The target is the substrate-binding protein of an amino acid ABC transporter, or possibly one domain of it.

Target sequence: MTAMMCLALPLLAQAGDTLGKIRKTQTLVIGIRETAPFSYTDENKQPLGYSVDLCMKVADAIKKELKMPAMKIQFYSVDSTTRFSALLEDKIDLECGSTTNNAERRKKVAFTIPHFFSSVRALVKADSGIKNWPQLRNRTVVTTKSTTTVKLLNDRNDTSSLNIKLVEGNSDQDSFRMVEEGKADAFPMDDVLLYSLRAESKAPASFAIVGDPLSIEPYSIMMRKDDPAFKKIVDNEMLRLIHENEIYRIYEKWFTKPIPPKNINMNMSMGFLLRDSLRFPTDQVAD

The binder is an 88-residue minibinder with this starting sequence: NIFEKYINGKISFPQLLINLQYEVLKVAEEEFEDILEEIEKYGISKEDLRKKIRDFLKDEEEQIKRDQPVFKISEKVRRFFAKILEGR

Predicted complex (target, then binder):
Amino acid sequence: MTAMMCLALPLLAQAGDTLGKIRKTQTLVIGIRETAPFSYTDENKQPLGYSVDLCMKVADAIKKELKMPAMKIQFYSVDSTTRFSALLEDKIDLECGSTTNNAERRKKVAFTIPHFFSSVRALVKADSGIKNWPQLRNRTVVTTKSTTTVKLLNDRNDTSSLNIKLVEGNSDQDSFRMVEEGKADAFPMDDVLLYSLRAESKAPASFAIVGDPLSIEPYSIMMRKDDPAFKKIVDNEMLRLIHENEIYRIYEKWFTKPIPPKNINMNMSMGFLLRDSLRFPTDQVAD
Amino acid sequence: NIFEKYINGKISFPQLLINLQYEVLKVAEEEFEDILEEIEKYGISKEDLRKKIRDFLKDEEEQIKRDQPVFKISEKVRRFFAKILEGR
């Protein structure tokens, strides 16, 4: 029986070592999630999206830094509940989607500088007459489990400012379907995700996005905490993308031009907050 | 706090503007005066803040004119910004 002698763990054993993992496996594992236009899959199950393109640039930087031009890139599917455990259990090395960077999450994981800002609003049926949050009193409202929106809505319910019957969907697609099928009256979520879901639906005009914004949601690429060597490579590539104007071209590809599979144009010019943030970046947001 | 981080160079002015909106969204409106007092206490340039707020509001107005999806500014945040724009 080995005594529990945690007198001094080696610093190397407690610090993250994603680069060591990559050297050993010759593989970078990228977590992807169905969260268009940030991360999703085409008809051939090939990953694509704004956040995926950024992570592919990061992968190229890792290849260069490690002198591993033949490094494999493996994609691993996650969802809103598994994205954190997949990272912490070494199933993925980066998560490239629509994960909000905030102080609570930074206790467990590390993030890049933000590459997008969204705000929480609500999707409703267009003919419902619902225009803002007070009209949701005592109504059934769905949001997606393990998202920042769950906590936001629960906190607002606890203060009696919303008074909604909150239920949790298994995915953004499931939550959207619940409104579509009349099982919920509204789906509060990050507005960009609602615009995307509506645009991809069979009847976009049947839905409206309403409600005064409840929160600001900065999106960042997620990686393991306490791994300064890896984070430096990732952060330096994000800075290069800004300084060489590549991030602006990647943004335009996904937000102001037609995107697969239905050639929908999000028609979202890069707004003031994101433009200013990229000129003076920090990963310490939403504290 | 965000103001101390800004004055110590830990966050930039754009990050201050983003985090200020986040703080405003979290508090009751009677707490707005507490936030305004923090801005004064740390000596944050009111003129620079007003300029950034005006640029932000103008950007929203232009996107609305073009019938684009917009990063909508909360009415609560807009009421807070009005206090800054009107103050000295």

The site on the target includes a helix bearing Phe272, Leu273, Arg275 and Asp276, strands bearing Phe117 to Ser119 and Leu214 to Ile216, and loops that include Asn267 to Ser269 and the tail ending at Asp287. The binder meets it mainly with its second and fourth helices and the loop after the fourth. All structures and binding outcomes here are computed, not measured. Each step mutates the running best and is compared with it.

Step 1 changes Gln21 to Ile in the binder's second helix, and by the model the variant is much less likely to bind. Both side chains lie against target Ile216, but binder Leu25 loses its contact with that residue, and binder Ser74 loses its hydrogen bond to target Asp212. Branched isoleucine may fit poorly despite its nonpolar neighbour.

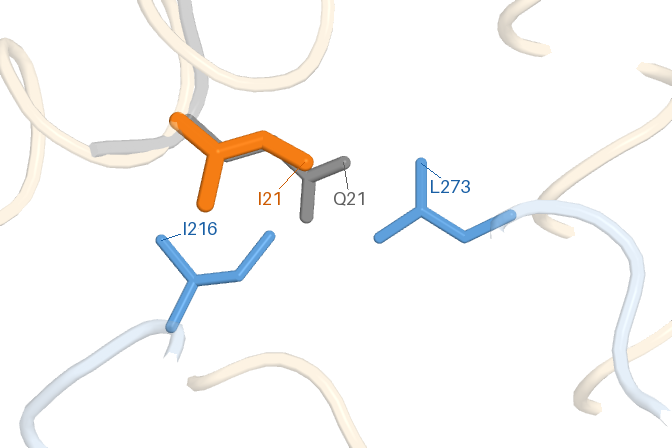
Gln21 to Ile, with the old side chain in gray, the new one in orange, and target Ile216 and Leu273 in blue. The close-ups each come from a single predicted structure, whose polar contacts are dashed; a bond that most other predictions lack is treated as absent in the text.

Step 2, Glu23 to Ser in the same helix, makes predicted binding more likely. Neither residue keeps a contact with the target, so the cause is unclear. Nearby, binder Phe13 gains target Phe272, binder Pro14 trades target Phe280 for Leu273 and Ser277, and binder Gln15 releases target Phe280 and Thr282. Ser23 is carried forward.

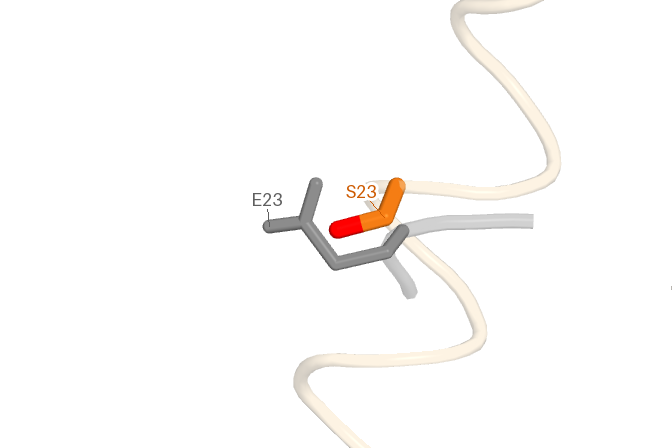
Glu23 to Ser, with the old binder laid onto the new pose and no target residue near enough to draw.

Step 3 combines Lys52 to Arg and Phe56 to Tyr in the fourth helix with Lys72 to Ala in the following loop. The model finds this variant less likely to bind. Arg52 keeps the salt bridge to target Asp276, and Tyr56 still covers target Phe272 and Leu273. Lys72 rested on target Arg121 and Pro213, whereas alanine only grazes Ser119 and Pro213. That loss may matter, but the whole pose also shifts.

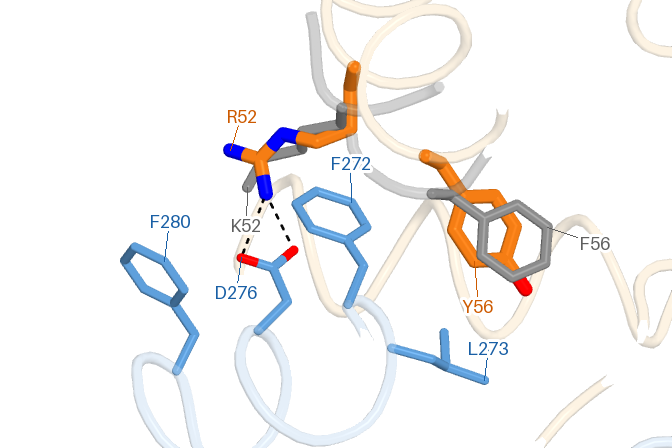
Lys52 to Arg and Phe56 to Tyr beside target Phe272, Leu273, Asp276 and Phe280.

Step 4 brings Tyr22 to Ser, Lys52 to Ile and Phe56 to Gln, and the design is more likely to bind, by the model. In the second helix, Ser22 gives up tyrosine's contact with target Ser215. Ile52 stays on target Phe272 but cannot form the salt bridge. Gln56, though polar, is long enough to lie along target Phe272 and Leu273 as the ring did. Binder Gln15 also regains target Phe280 and Thr282. No single mutation can be credited, and all three enter the running best.

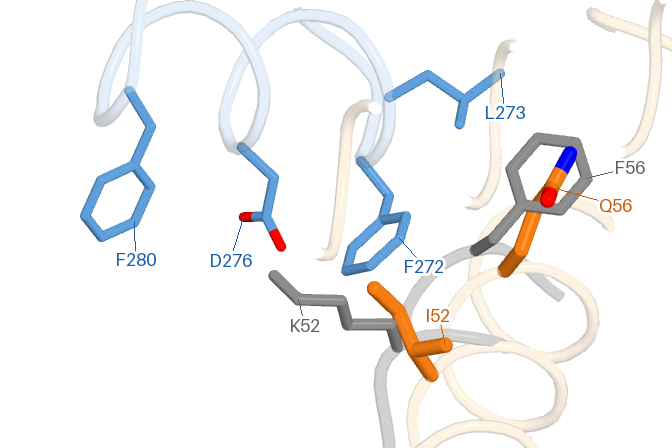
Phe56 to Gln and Lys52 to Ile beside target Phe272, Leu273, Asp276 and Phe280.

Step 5 returns Ser23 to Glu, leaving the modelled likelihood of binding about the same. Again neither side chain holds onto the target. Serine's earlier advantage seems to depend on the surrounding sequence, and the running best keeps it.

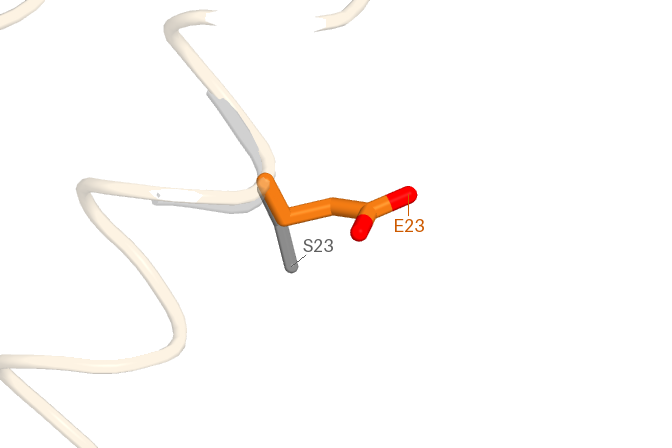
Ser23 to Glu, with no target residue close enough to show.

In step 6, Gln68 to Tyr in the binder's loop makes binding much less likely in the model. Glutamine formed a hydrogen bond with target Ser269, and the variant cannot be placed reliably on the target. A bulky, rigid ring probably cannot stand in for the flexible amide.

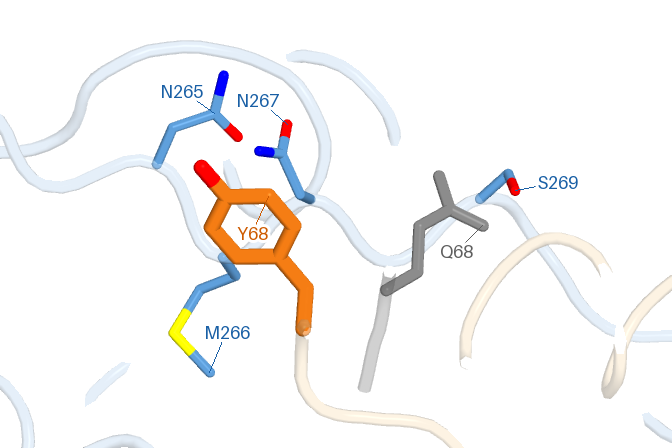
Gln68 to Tyr near target Asn265, Met266, Asn267 and Ser269.

Step 7 joins Gln15 to Arg, Asp59 to Glu and Lys72 to Pro, giving a variant predicted to be much less likely to bind. Arg15, in the second helix, still bonds to target Ser277 but loses Phe280 and Thr282. Glu59, in the fourth, gains a salt bridge to target Arg275 but loses aspartate's hydrogen bond to the Phe272 backbone. Pro72 keeps target Pro213 and drops Arg121. The lost backbone hydrogen bonds, which need precise side-chain reach, could explain part of the decline.

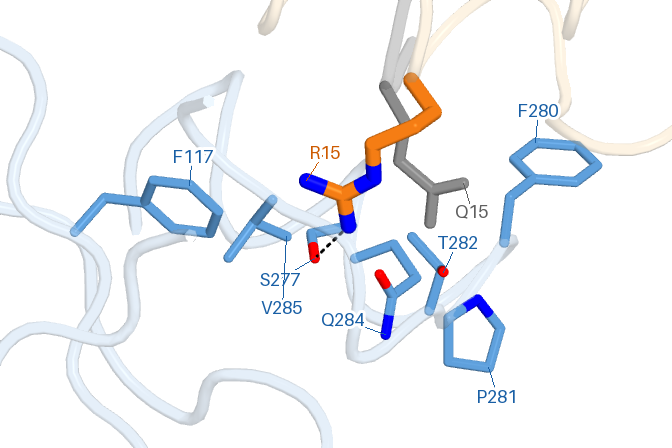
Gln15 to Arg among target residues including Ser277, Phe280 and Thr282.

Step 8 makes Ser23 to Glu, Ile52 to Lys and Phe71 to Tyr, and the model rates the result more likely to bind. Lys52 restores the salt bridge to target Asp276. In the loop, Tyr71 leaves target Phe117 but stays against Ser118, Ser119 and Leu273, a partly polar patch that may suit its hydroxyl. Binder Asp59 also gains a salt bridge to target Arg275. Since Glu23 alone made little difference, the gain plausibly comes from Lys52, Tyr71 or both. All three are carried forward.

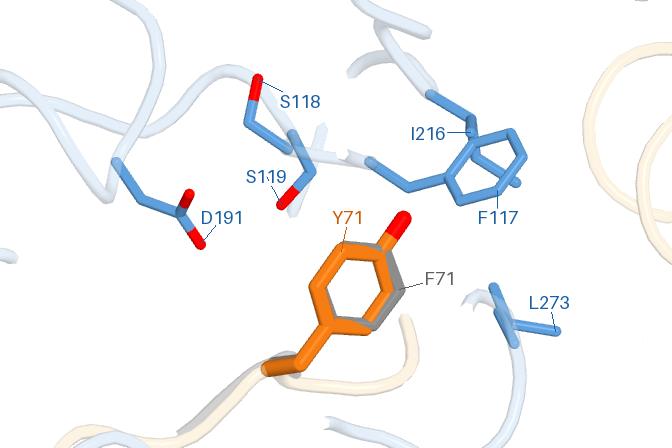
Phe71 to Tyr among target residues including Phe117, Ser118, Ser119 and Leu273.

With Gln56 to Ile, Pro69 to Glu and Lys72 to Ala, step 9 yields a design less likely to bind, by the model. Ile56 touches target Phe272 but no longer Leu273. In the loop, Glu69 adds a backbone hydrogen bond with target Asn267 but loses proline's contact with Tyr195, and Ala72 merely brushes target Pro213. Thinner packing at any of these positions could be responsible.

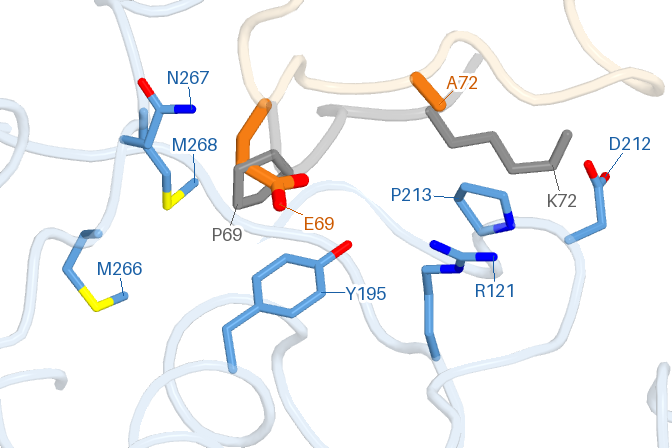
Pro69 to Glu and Lys72 to Ala near target Arg121, Tyr195, Pro213 and Asn267.

Step 10 introduces Lys5 to His, Pro14 to Asn and Tyr71 to Asp, and predicted binding becomes much less likely. Lys5, in the first helix, paired with target Asp287, while Pro14 sat against target Asp276 and Phe280. No dependable pose emerges for the variant. Weakening a charge pair and swapping the ring at 71 for a small acid are both plausible costs.

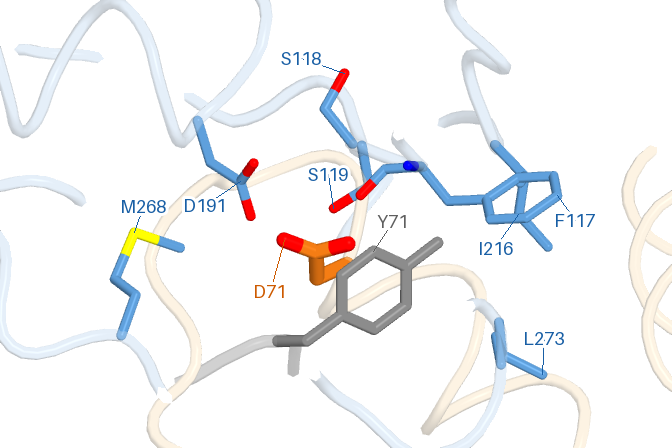
Tyr71 to Asp, with the variant laid onto the earlier pose near target Ser118, Ser119, Asp191 and Leu273.

Step 11 changes Gln21 to Lys, which the model finds much less likely to bind. Glutamine lay against target Ile216, and with lysine the binder's placement becomes uncertain. A charge may be unwelcome there, but isoleucine also fared badly, suggesting that glutamine's shape matters as well as its neutrality.

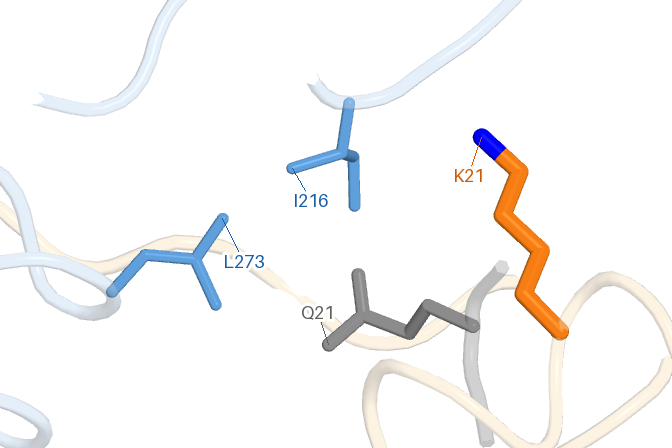
Gln21 to Lys beside target Ile216 and Leu273.

After Gln56 to Ala in step 12, binding is much less likely, by the model. Alanine reaches target Phe272 but not Leu273, and binder Ser12 and Gln15 lose hydrogen bonds to target Phe280 and Ser277, respectively. This position appears to need enough length to span both nonpolar residues.

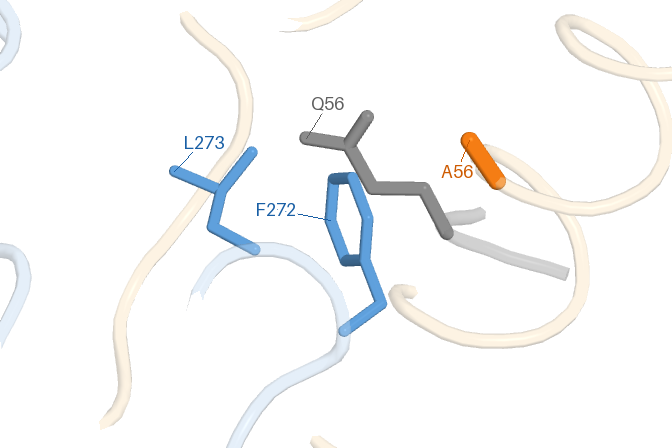
Gln56 to Ala beside target Phe272 and Leu273.

Step 13 combines Gln21 to Phe, Asp59 to Val and Glu75 to Arg, and the computed likelihood of binding falls sharply. Phe21 touches target Phe272 as well as Ile216, but Val59 loses all of aspartate's contacts, including its hydrogen bond and salt bridge. In the fifth helix, Arg75 removes a like-charge pairing with target Asp212, yet the backbone hydrogen bond to that residue disappears. The polar losses may outweigh the added packing, or the ring at 21 may itself fit badly.

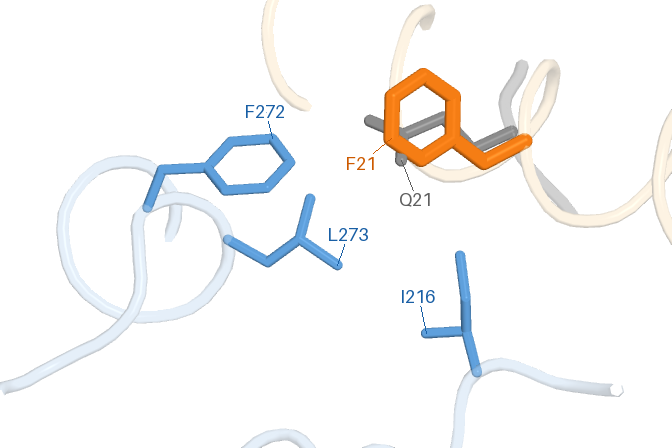
Gln21 to Phe beside target Ile216, Phe272 and Leu273.

Step 14 makes Ile18 to Val, Ile73 to Trp and Glu75 to His, and by the model this variant is much less likely to bind. Ile18, in the second helix, spanned target Phe117 and Ile216, loop residue Ile73 only skimmed target Asp212 and Pro213, and the backbone of Glu75 bonded to Asp212. Valine may be too short or tryptophan too large, but without a trustworthy pose the cause stays open.

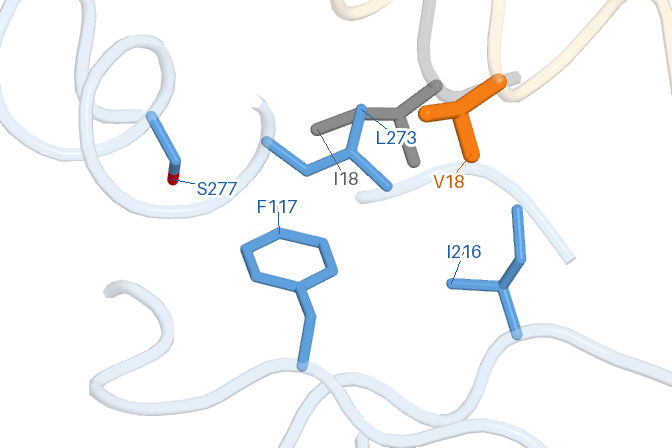
Ile18 to Val near target Phe117, Ile216, Leu273 and Ser277.

The best design overall comes from step 8 and is predicted to be much more likely to bind than the start. Its net mutations are Tyr22 to Ser, Phe56 to Gln and Phe71 to Tyr.

Final sequence: NIFEKYINGKISFPQLLINLQSEVLKVAEEEFEDILEEIEKYGISKEDLRKKIRDQLKDEEEQIKRDQPVYKISEKVRRFFAKILEGR

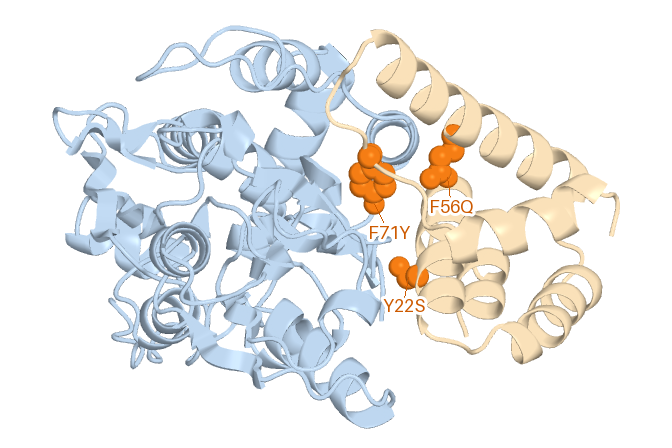
The final complex, with the target in pale blue, the binder in pale orange, and side chains that differ from the start as orange spheres.

Against this target, the predictions favor nonpolar packing bordered by well-placed polar contacts. On the target's Phe272 helix, they favor a binder side chain at 56 that also reaches Leu273, such as glutamine, and Asp59 for the backbone hydrogen bond. Binder Lys52 pairs with target Asp276, although isoleucine is tolerated there. Against the strands, they favor binder Ile18, neutral Gln21 and an aromatic ring at 71. The binder's loop does best with Gln68 for hydrogen bonding, and with Pro69 and a long Lys72 for packing.

Single mutations support the preferences at 21, 56 and 68, while the others rest on combined changes. The predictions most clearly disfavor isoleucine or lysine at 21, alanine at 56 and tyrosine at 68, and more tentatively warn against giving up backbone hydrogen bonds for new contacts elsewhere.